# Reshaping a minibinder against a response regulator receiver protein

A methionine sat in the middle of the binding site, its flexible, nonpolar side chain projecting from a helix edged with charged residues. It belonged to the target, a response regulator receiver protein from Magnetobacterium.

Target sequence: MNTLIVDDEEVTTKMLKRLFSRYGLCDVADSGDTAIALFKDAYGGGSPYDLIVMDVMMPGTTGIEAYEVIREYERQCGVKNGSEAKIILMTGLGISREIFRIYKTSCMAYLYKPIDMKELLNVLNQLNLPLNGDISLQSLQSSYLPTTE

Starting binder, 69 residues: MSLEDLLEVARQVQTQLNNIVTLVDLFADLSGQDQADFAADFLEEVAKYGPRQLRKARRRARRRARARG

Predicted complex (target, then binder):
């Protein structure tokens, strides 16, 4: 599974990169413009990203703007609905609740910042992107639950 | 900067600390030393994260005050 992480916050990108690098190529962009460029390069090079985890609130090109550019690029390249890259938008409070309800699809989801890793893994399962290897919902449930009394 | 702004920064730090624990548990197949090494690295990053978020919150509060004045 090839992953692109788009966030300018170092702790978030380092944690996500550590996680996703276990399961394939994981690239990091610190801006929406860099994310668009990396997406186009990966697509043109025959190794498109399966997953994009992207901050909405970035200076310059926002995550929503980058999302729109990426979707238009996929449309122009003939990518069919349902075969688009899965995109998780990381968002702040308030507006994110409204967006989450409106835009939740098989190819798009929202997470509130700062990202909770357990919530991220649940969203990945909802998007039909179970992580390859040793990580599973059962493993998460065992590790997340406090010691059973 | 309001108390609510400060408590939001605190919640942000708490989430990042909880993420370290979650990642350690997810990587249970790594050696204990490997888990300890990346947990220590992330603890150092979270230690930088808190002050950075506080500075961002102060800048936003100052901009809000200037825009109203």
């Amino acid at each position: 599974m090839n992953t692109l992480i788009v966030d300018d916050e170092e702790v978030t990108t380092k944690m996500l990169k550590r996680l996703f690098s276990r399961y394939g190529l994981c690239d990091v962009a610190d801006s929406g413009d860099t994310a668009i460029a990396l997406f186009k390069d990966a697509y043109g090079g025959g190794s498109p990203y399966d997953l994009i985890v992207m901050d909405v609130m970035m200076p310059g090109t926002t995550g929503i703007e980058a999302y729109e550019v990426i979707r238009e690029y996929e449309r122009q390249c003939g990518v069919k609905n349902g075969s688009e890259a899965k995109i998780i938008l990381m968002t702040g409070l308030g507006i994110s609740r409204e967006i989450f309800r409106i835009y939740k699809t098989s190819c798009m989801a929202y997470l509130y910042k700062p990202i909770d890793m357990k919530e991220l893994l649940n969203v990945l399962n909802q998007l039909n992107l179970p992580l390859n290897g040793d990580i599973s919902l059962q493993s998460l449930q065992s590790s997340y639950l406090p010691t059973t009394e | 900067m309001s108390l609510e702004d400060l408590l939001e920064v605190a919640r942000q730090v708490q989430t990042q600390l909880n993420n370290i624990v979650t990642l350690v548990d997810l990587f249970a197949d790594l050696s204990g030393q490997d888990q300890a090494d990346f947990a220590a690295d992330f603890l150092e990053e979270v230690a930088k994260y808190g002050p950075r978020q506080l500075r961002k919150a102060r800048r936003r509060a100052r901009r809000r005050a200037r825009a109203r004045g």

All structures and outcomes described here were computed, and none was measured.

The binder presented two helices to that methionine, Met15, and its surroundings. Helix 1 reached across to the target's Pro114 and Met117, while helix 2 ran past the target's Glu9, Val11 and Lys14. Each candidate was made from the best design so far and compared with it.

## Q12L/T15Y/N19L

For this binder, Q12L/T15Y/N19L was predicted to hinder binding severely. The binder's Gln12 and Thr15 had rested on the target's Pro114, while its Asn19 hydrogen-bonded to the backbone of the target's Ile115 and Met117. Leucine cannot make those side-chain bonds, but the candidate had no reliable pose, and no single change could be blamed.

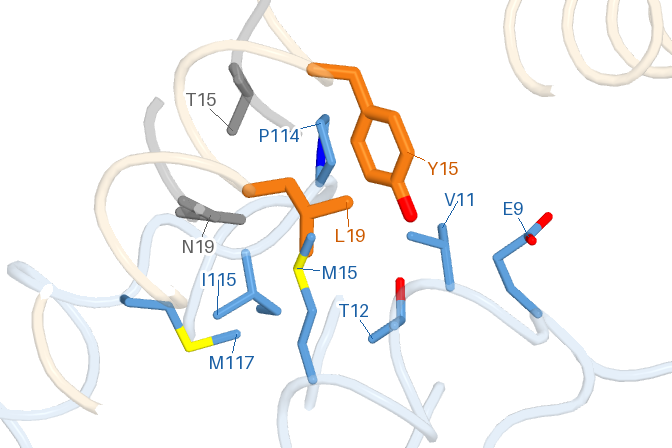
N19L and T15Y overlaid on the earlier pose near the target's Met15, Pro114 and Met117, with old side chains gray, new ones orange and target residues blue. Dashes in these pictures mark polar contacts in a single prediction; a bond that most other predictions lack is treated as absent in the text.

## E45M/V46W/Y49S

Relative to the best design so far, E45M/V46W/Y49S made the modelled interaction weaker. On binder helix 2, Glu45 had formed a salt bridge with the target's Lys14, Val46 had grazed Val11 and Met15, and Tyr49 had covered Glu9 and Val11. Crowding by tryptophan or loss of the tyrosine ring may have mattered, but the new pose was too uncertain to tell.

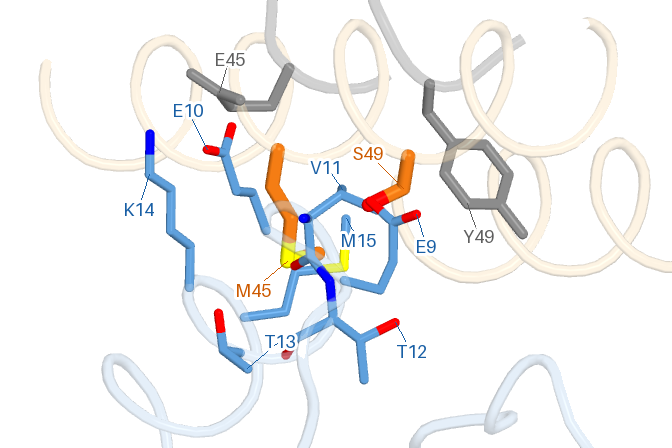
E45M and Y49S overlaid on the earlier pose beside the target's Glu9, Val11 and Lys14.

## D29R

Carrying D29R, the design was expected to be a far weaker binder. Asp29, in the binder's loop, had formed a salt bridge with the target's Arg22. No dependable pose emerged, but reversing the charge presumably turned attraction into repulsion.

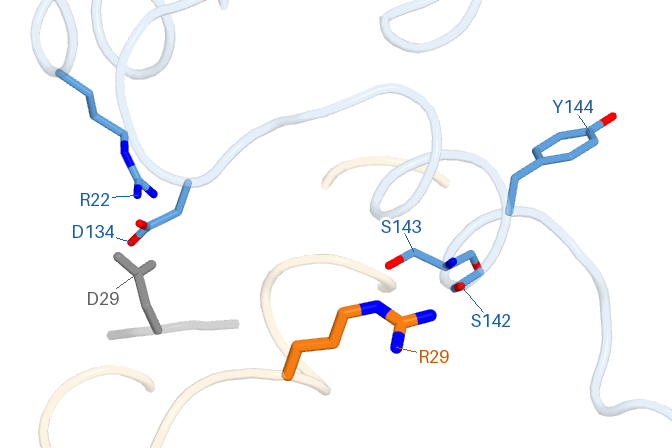
D29R overlaid on the earlier pose near the target's Arg22 and Asp134.

## E45L

According to the prediction, E45L likely enhanced binding greatly. The binder's Glu45 had paired with the target's Lys14 but also lay close to the like-charged Glu10. Leucine gave up the salt bridge and packed against both residues, whose side chains have nonpolar stems. Good packing without repulsion may have been the better bargain in this setting. The candidate became the best design so far.

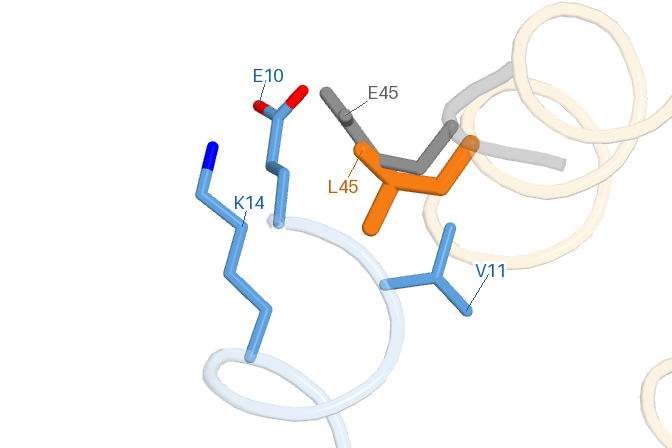
E45L beside the target's Glu10, Val11 and Lys14.

## Q14R/N18E/D41E

Predicted binding after Q14R/N18E/D41E was stronger. Binder positions 14 and 18, on helix 1, made no lasting target contact before or after. On helix 2, Glu41 reached a salt bridge with the target's Arg18 that the shorter aspartate had not made. That was a plausible contribution, though never isolated, and all three changes were carried forward.

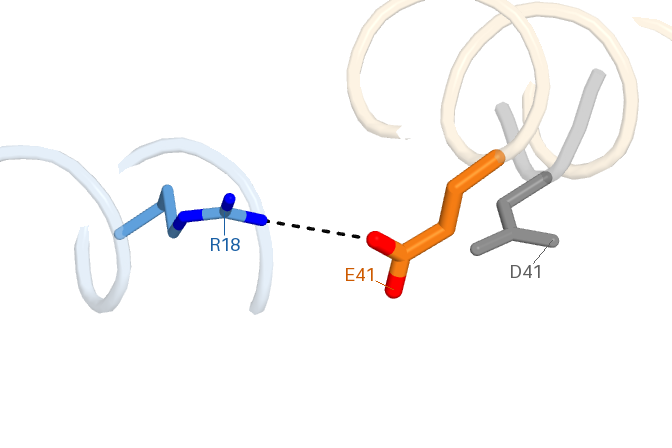
D41E beside the target's Arg18.

## F27Y/F38E/K56A

Once F27Y/F38E/K56A was made, the binder was expected to grip the target far more loosely. Its Phe27 had lain against the target's Arg18, Leu19 and Arg22, and its Phe38 against Arg18, while Lys56 had no steady partner at this stage. Making the aromatic patch more polar may have spoiled its packing, although the candidate's placement was uncertain.

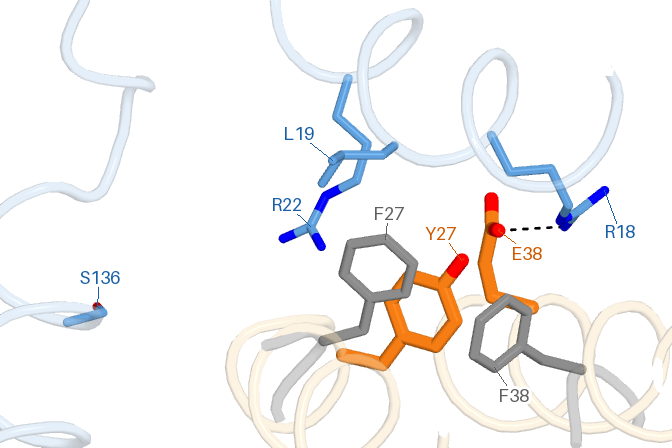
F27Y and F38E near the target's Arg18, Leu19 and Arg22.

## A28Y/E41Q/Y49K

In the prediction, A28Y/E41Q/Y49K badly hindered binding. The binder's loop residue Ala28 had only brushed the target's Ser136. Glutamine removed the charge that Glu41 had offered the target's Arg18, and lysine replaced the ring that Tyr49 had laid over Glu9 and Val11. Without a trustworthy pose, these possible costs could not be separated.

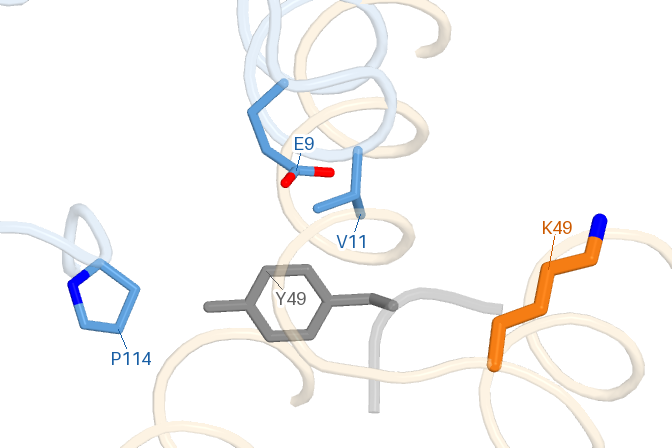
Y49K overlaid on the earlier pose near the target's Glu9 and Val11.

## L45N

L45N made the computed interaction much weaker than that of the best design so far. The binder's Leu45 had packed against the target's Glu10, Val11 and Lys14, whereas the asparagine candidate found no convincing pose. Short, polar and uncharged, asparagine probably offered neither leucine's packing nor glutamate's salt bridge.

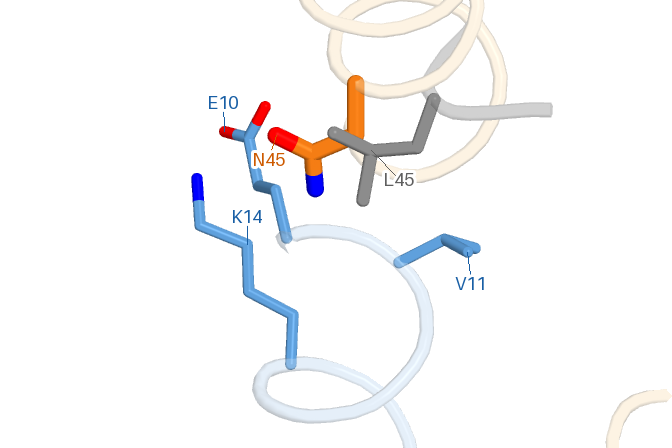
L45N overlaid on the earlier pose beside the target's Glu10, Val11 and Lys14.

## Q16E/N19W/Y49E

With Q16E/N19W/Y49E, the design was predicted to be a much poorer binder. Its Gln16 and Tyr49 had both touched the target's Val11, and its Asn19 had nestled against Met15 and Met117. The changes brought negative charge toward the target's Glu9 and a bulky ring into a hydrogen-bonding site. Either could have hurt, but no reliable pose settled the matter.

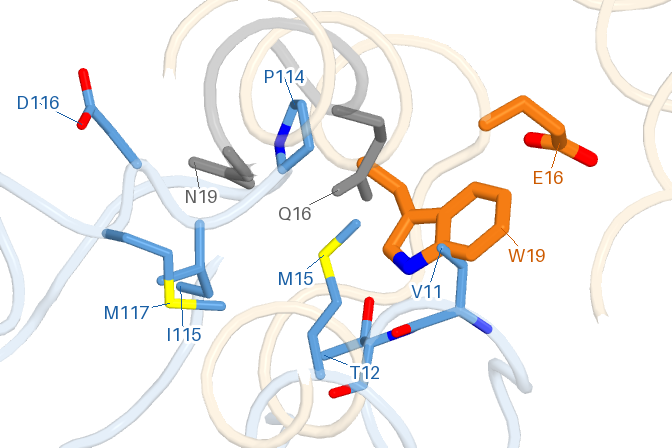
N19W and Q16E overlaid on the earlier pose near the target's Val11, Met15 and Met117.

## N19D

The calculation suggested that N19D sharply diminished binding, and it left the pose uncertain. Aspartate is nearly the same shape as asparagine, but it is charged and lacks the amide hydrogen-bond donor. The binder's Asn19 therefore seemed to need its neutral amide for bonding to the target backbone at Ile115 and Met117, a reading that also fitted the leucine and tryptophan candidates.

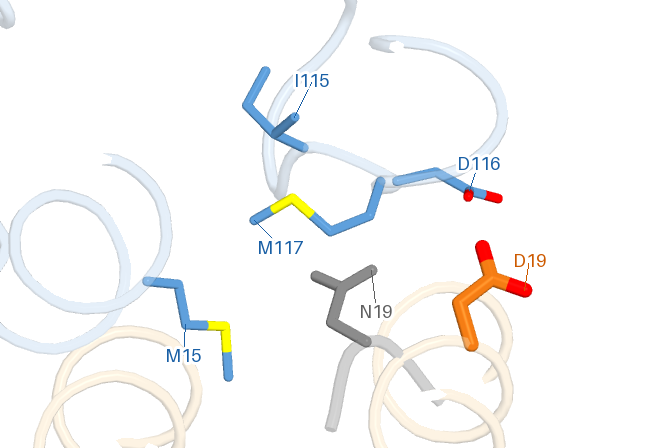
N19D overlaid on the earlier pose beside the target's Met15, Ile115, Asp116 and Met117.

## F42M

Modelled binding after F42M was stronger. On binder helix 2, Phe42 had packed against the target's Lys14, Met15 and Arg18. Methionine kept Lys14 and Met15 and exchanged Arg18 for Val11, so a flexible nonpolar chain may have fitted this surface better than a rigid ring. The binder's Glu41 lost its bridge to Arg18, and its Leu26 lost touch with the target's Leu140, yet the candidate became the best design so far.

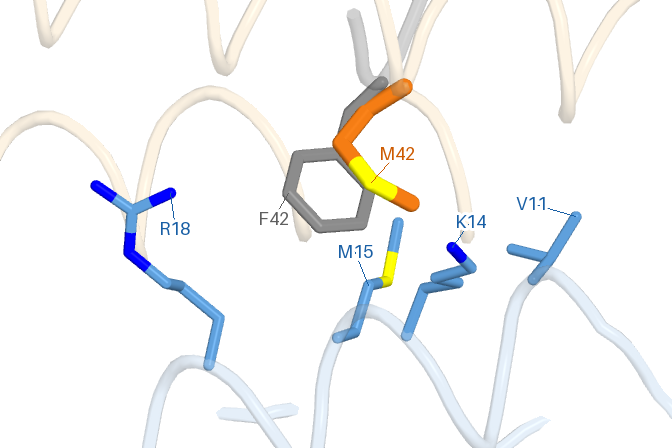
F42M among the target's Val11, Lys14, Met15 and Arg18.

## F27V

After F27V, the binder was predicted to hold the target more loosely. Phe27, on binder helix 1, had spanned the target's Arg18, Leu19 and Arg22, but valine reached only Arg22. The binder's Leu23 picked up Arg18 while losing the target's Met117. The smaller side chain apparently left this patch underfilled.

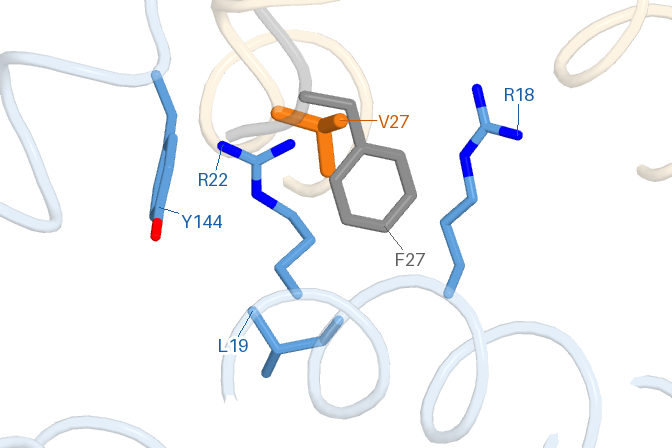
F27V near the target's Arg18, Leu19 and Arg22.

## M42Q

For this binder, M42Q was computed to hinder binding. Glutamine hydrogen-bonded to the backbone of the target's Val11 but lost methionine's packing on Val11, Lys14 and Met15. A new salt bridge between the binder's Asp34 and the target's Arg18 did not make up the difference. Since the two side chains are similar in length, nonpolar character probably mattered here.

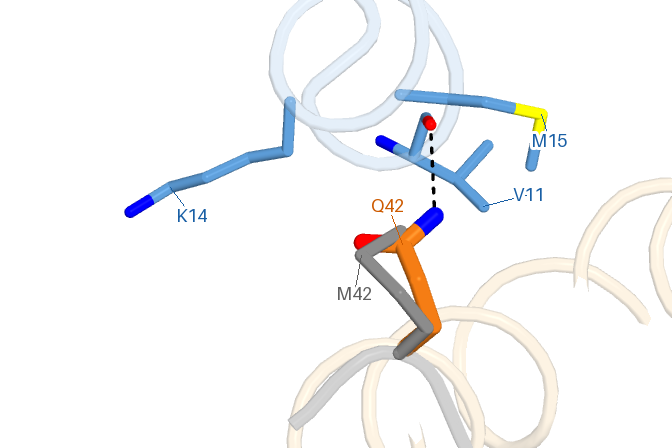
M42Q beside the target's Val11, Lys14 and Met15.

## E18D/L45E/A67R

Relative to the best design so far, E18D/L45E/A67R left the predicted interaction about as strong. Binder positions 18 and 67 had no steady target contact before or after. Glu45 regained its salt bridge with the target's Lys14 and its packing on Val11, along with its closeness to Glu10.

The contacts did not explain why undoing E45L cost so little. Leucine's advantage may have depended on its neighbours, which now included Glu41 and Met42, or the accompanying changes may have compensated. The candidate was not carried forward.

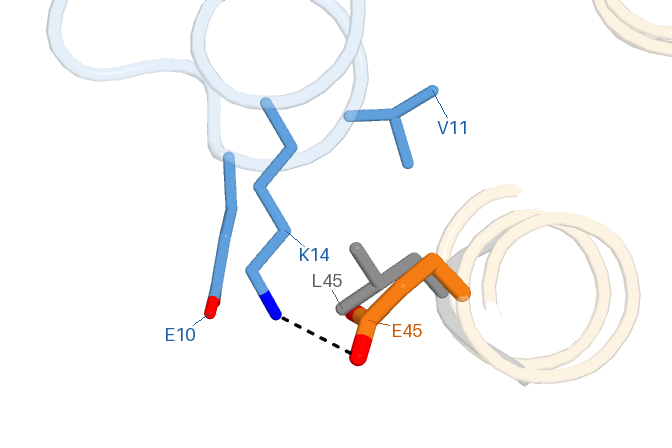
L45E beside the target's Glu10, Val11 and Lys14.

## T15W

Carrying T15W, the design was expected to bind far more weakly. Thr15, on binder helix 1, had fitted against the target's Pro114 and Asp116, whereas tryptophan touched only Pro114. The binder's Gln12 also lost Pro114, and its Arg52 lost a salt bridge with the target's Glu9. The large ring probably disturbed how the binder sat against this loop.

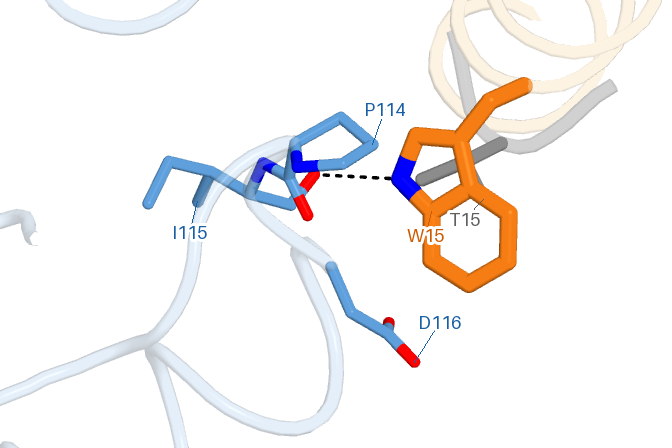
T15W beside the target's Pro114, Ile115 and Asp116.

## Q16H/L26E/K56L

By prediction, Q16H/L26E/K56L greatly diminished binding. Histidine preserved the binder's contact with the target's Val11, and Lys56 had only skimmed Glu9. The clearest loss was at binder position 26, where leucine had packed on the target's Leu121 and Ser136 and made a backbone hydrogen bond to Arg22, while glutamate held no steady contact. Charge probably suited that spot poorly, though this change was not tested alone.

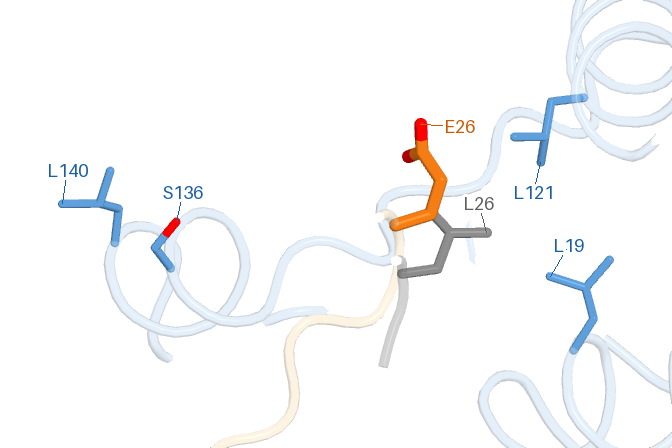
L26E near the target's Leu19, Leu121, Ser136 and Leu140.

## Q16W

Computed binding after Q16W was much weaker. Tryptophan still touched the target's Val11, as glutamine had, but the binder shifted. Its Asn19 and Leu23 came off the target's Met15, and its Gln12 came off Pro114. New contacts, including the binder's Ile20 on Met15, did not compensate, suggesting that the ring was too large for the original arrangement.

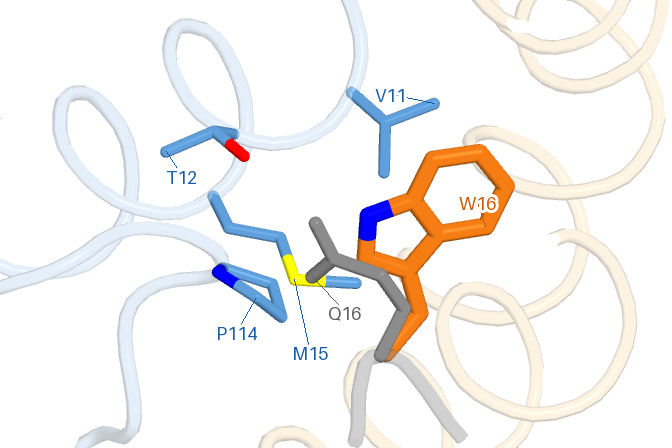
Q16W near the target's Val11, Thr12, Met15 and Pro114.

## T15Y

Once T15Y was made, the binder's modelled grip was far looser. Like tryptophan, tyrosine kept contact with the target's Pro114 but lost Asp116, and the binder's Leu26 also slipped off the target's Ser136. These modest losses did not fully explain the size of the drop, but both aromatic results pointed to a preference for the compact threonine.

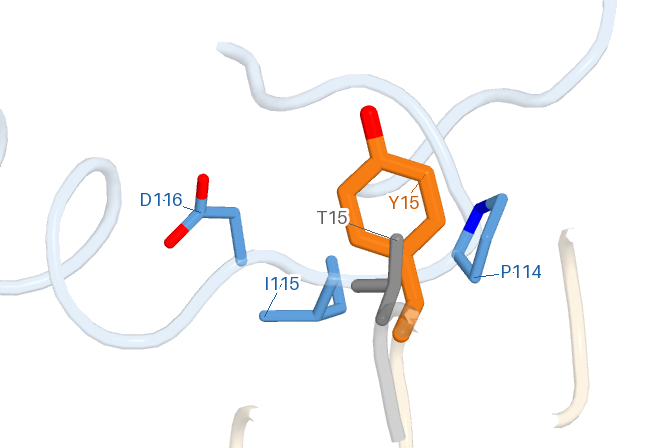
T15Y beside the target's Pro114, Ile115 and Asp116.

## The final design

The best design overall carried Q14R/N18E/D41E/F42M/E45L. It was predicted to bind far better than the starting design, with a confidently modelled interface in which the binder's Glu41 paired with the target's Lys14.

Final sequence: MSLEDLLEVARQVRTQLENIVTLVDLFADLSGQDQADFAAEMLELVAKYGPRQLRKARRRARRRARARG

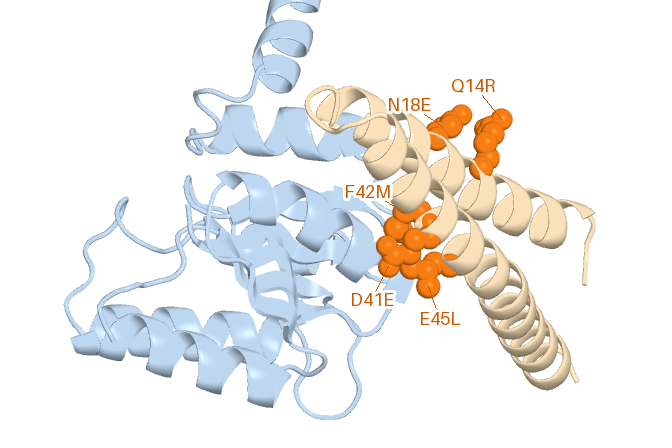
The final complex, with the target pale blue, the binder pale orange and the side chains that differ from the start shown as orange spheres.

## What this target wants from a binder

On binder helix 1, the predictions favored asparagine at position 19 for bonding to the target backbone at Ile115 and Met117, compact threonine at 15 against Pro114, and glutamine over tryptophan at 16. They favored a large nonpolar side chain at 27, where phenylalanine covered the target's Arg18, Leu19 and Arg22, and an acid at loop position 29 facing Arg22. The binder's Leu23 packed on the target's Met15 and Met117 but was never varied.

On helix 2, they favored flexible, nonpolar methionine at 42 against the target's Val11 and Met15. Leucine suited position 45, although glutamate was tolerated in one later combination. Support for the binder's Leu26, Phe38, Glu41 and Tyr49 was less direct, since each was varied only alongside other changes.

The predictions argued against bulky aromatics at binder positions 15 and 16, aspartate at 19, a small side chain at 27, positive charge at 29, and polar amides at 42 and 45.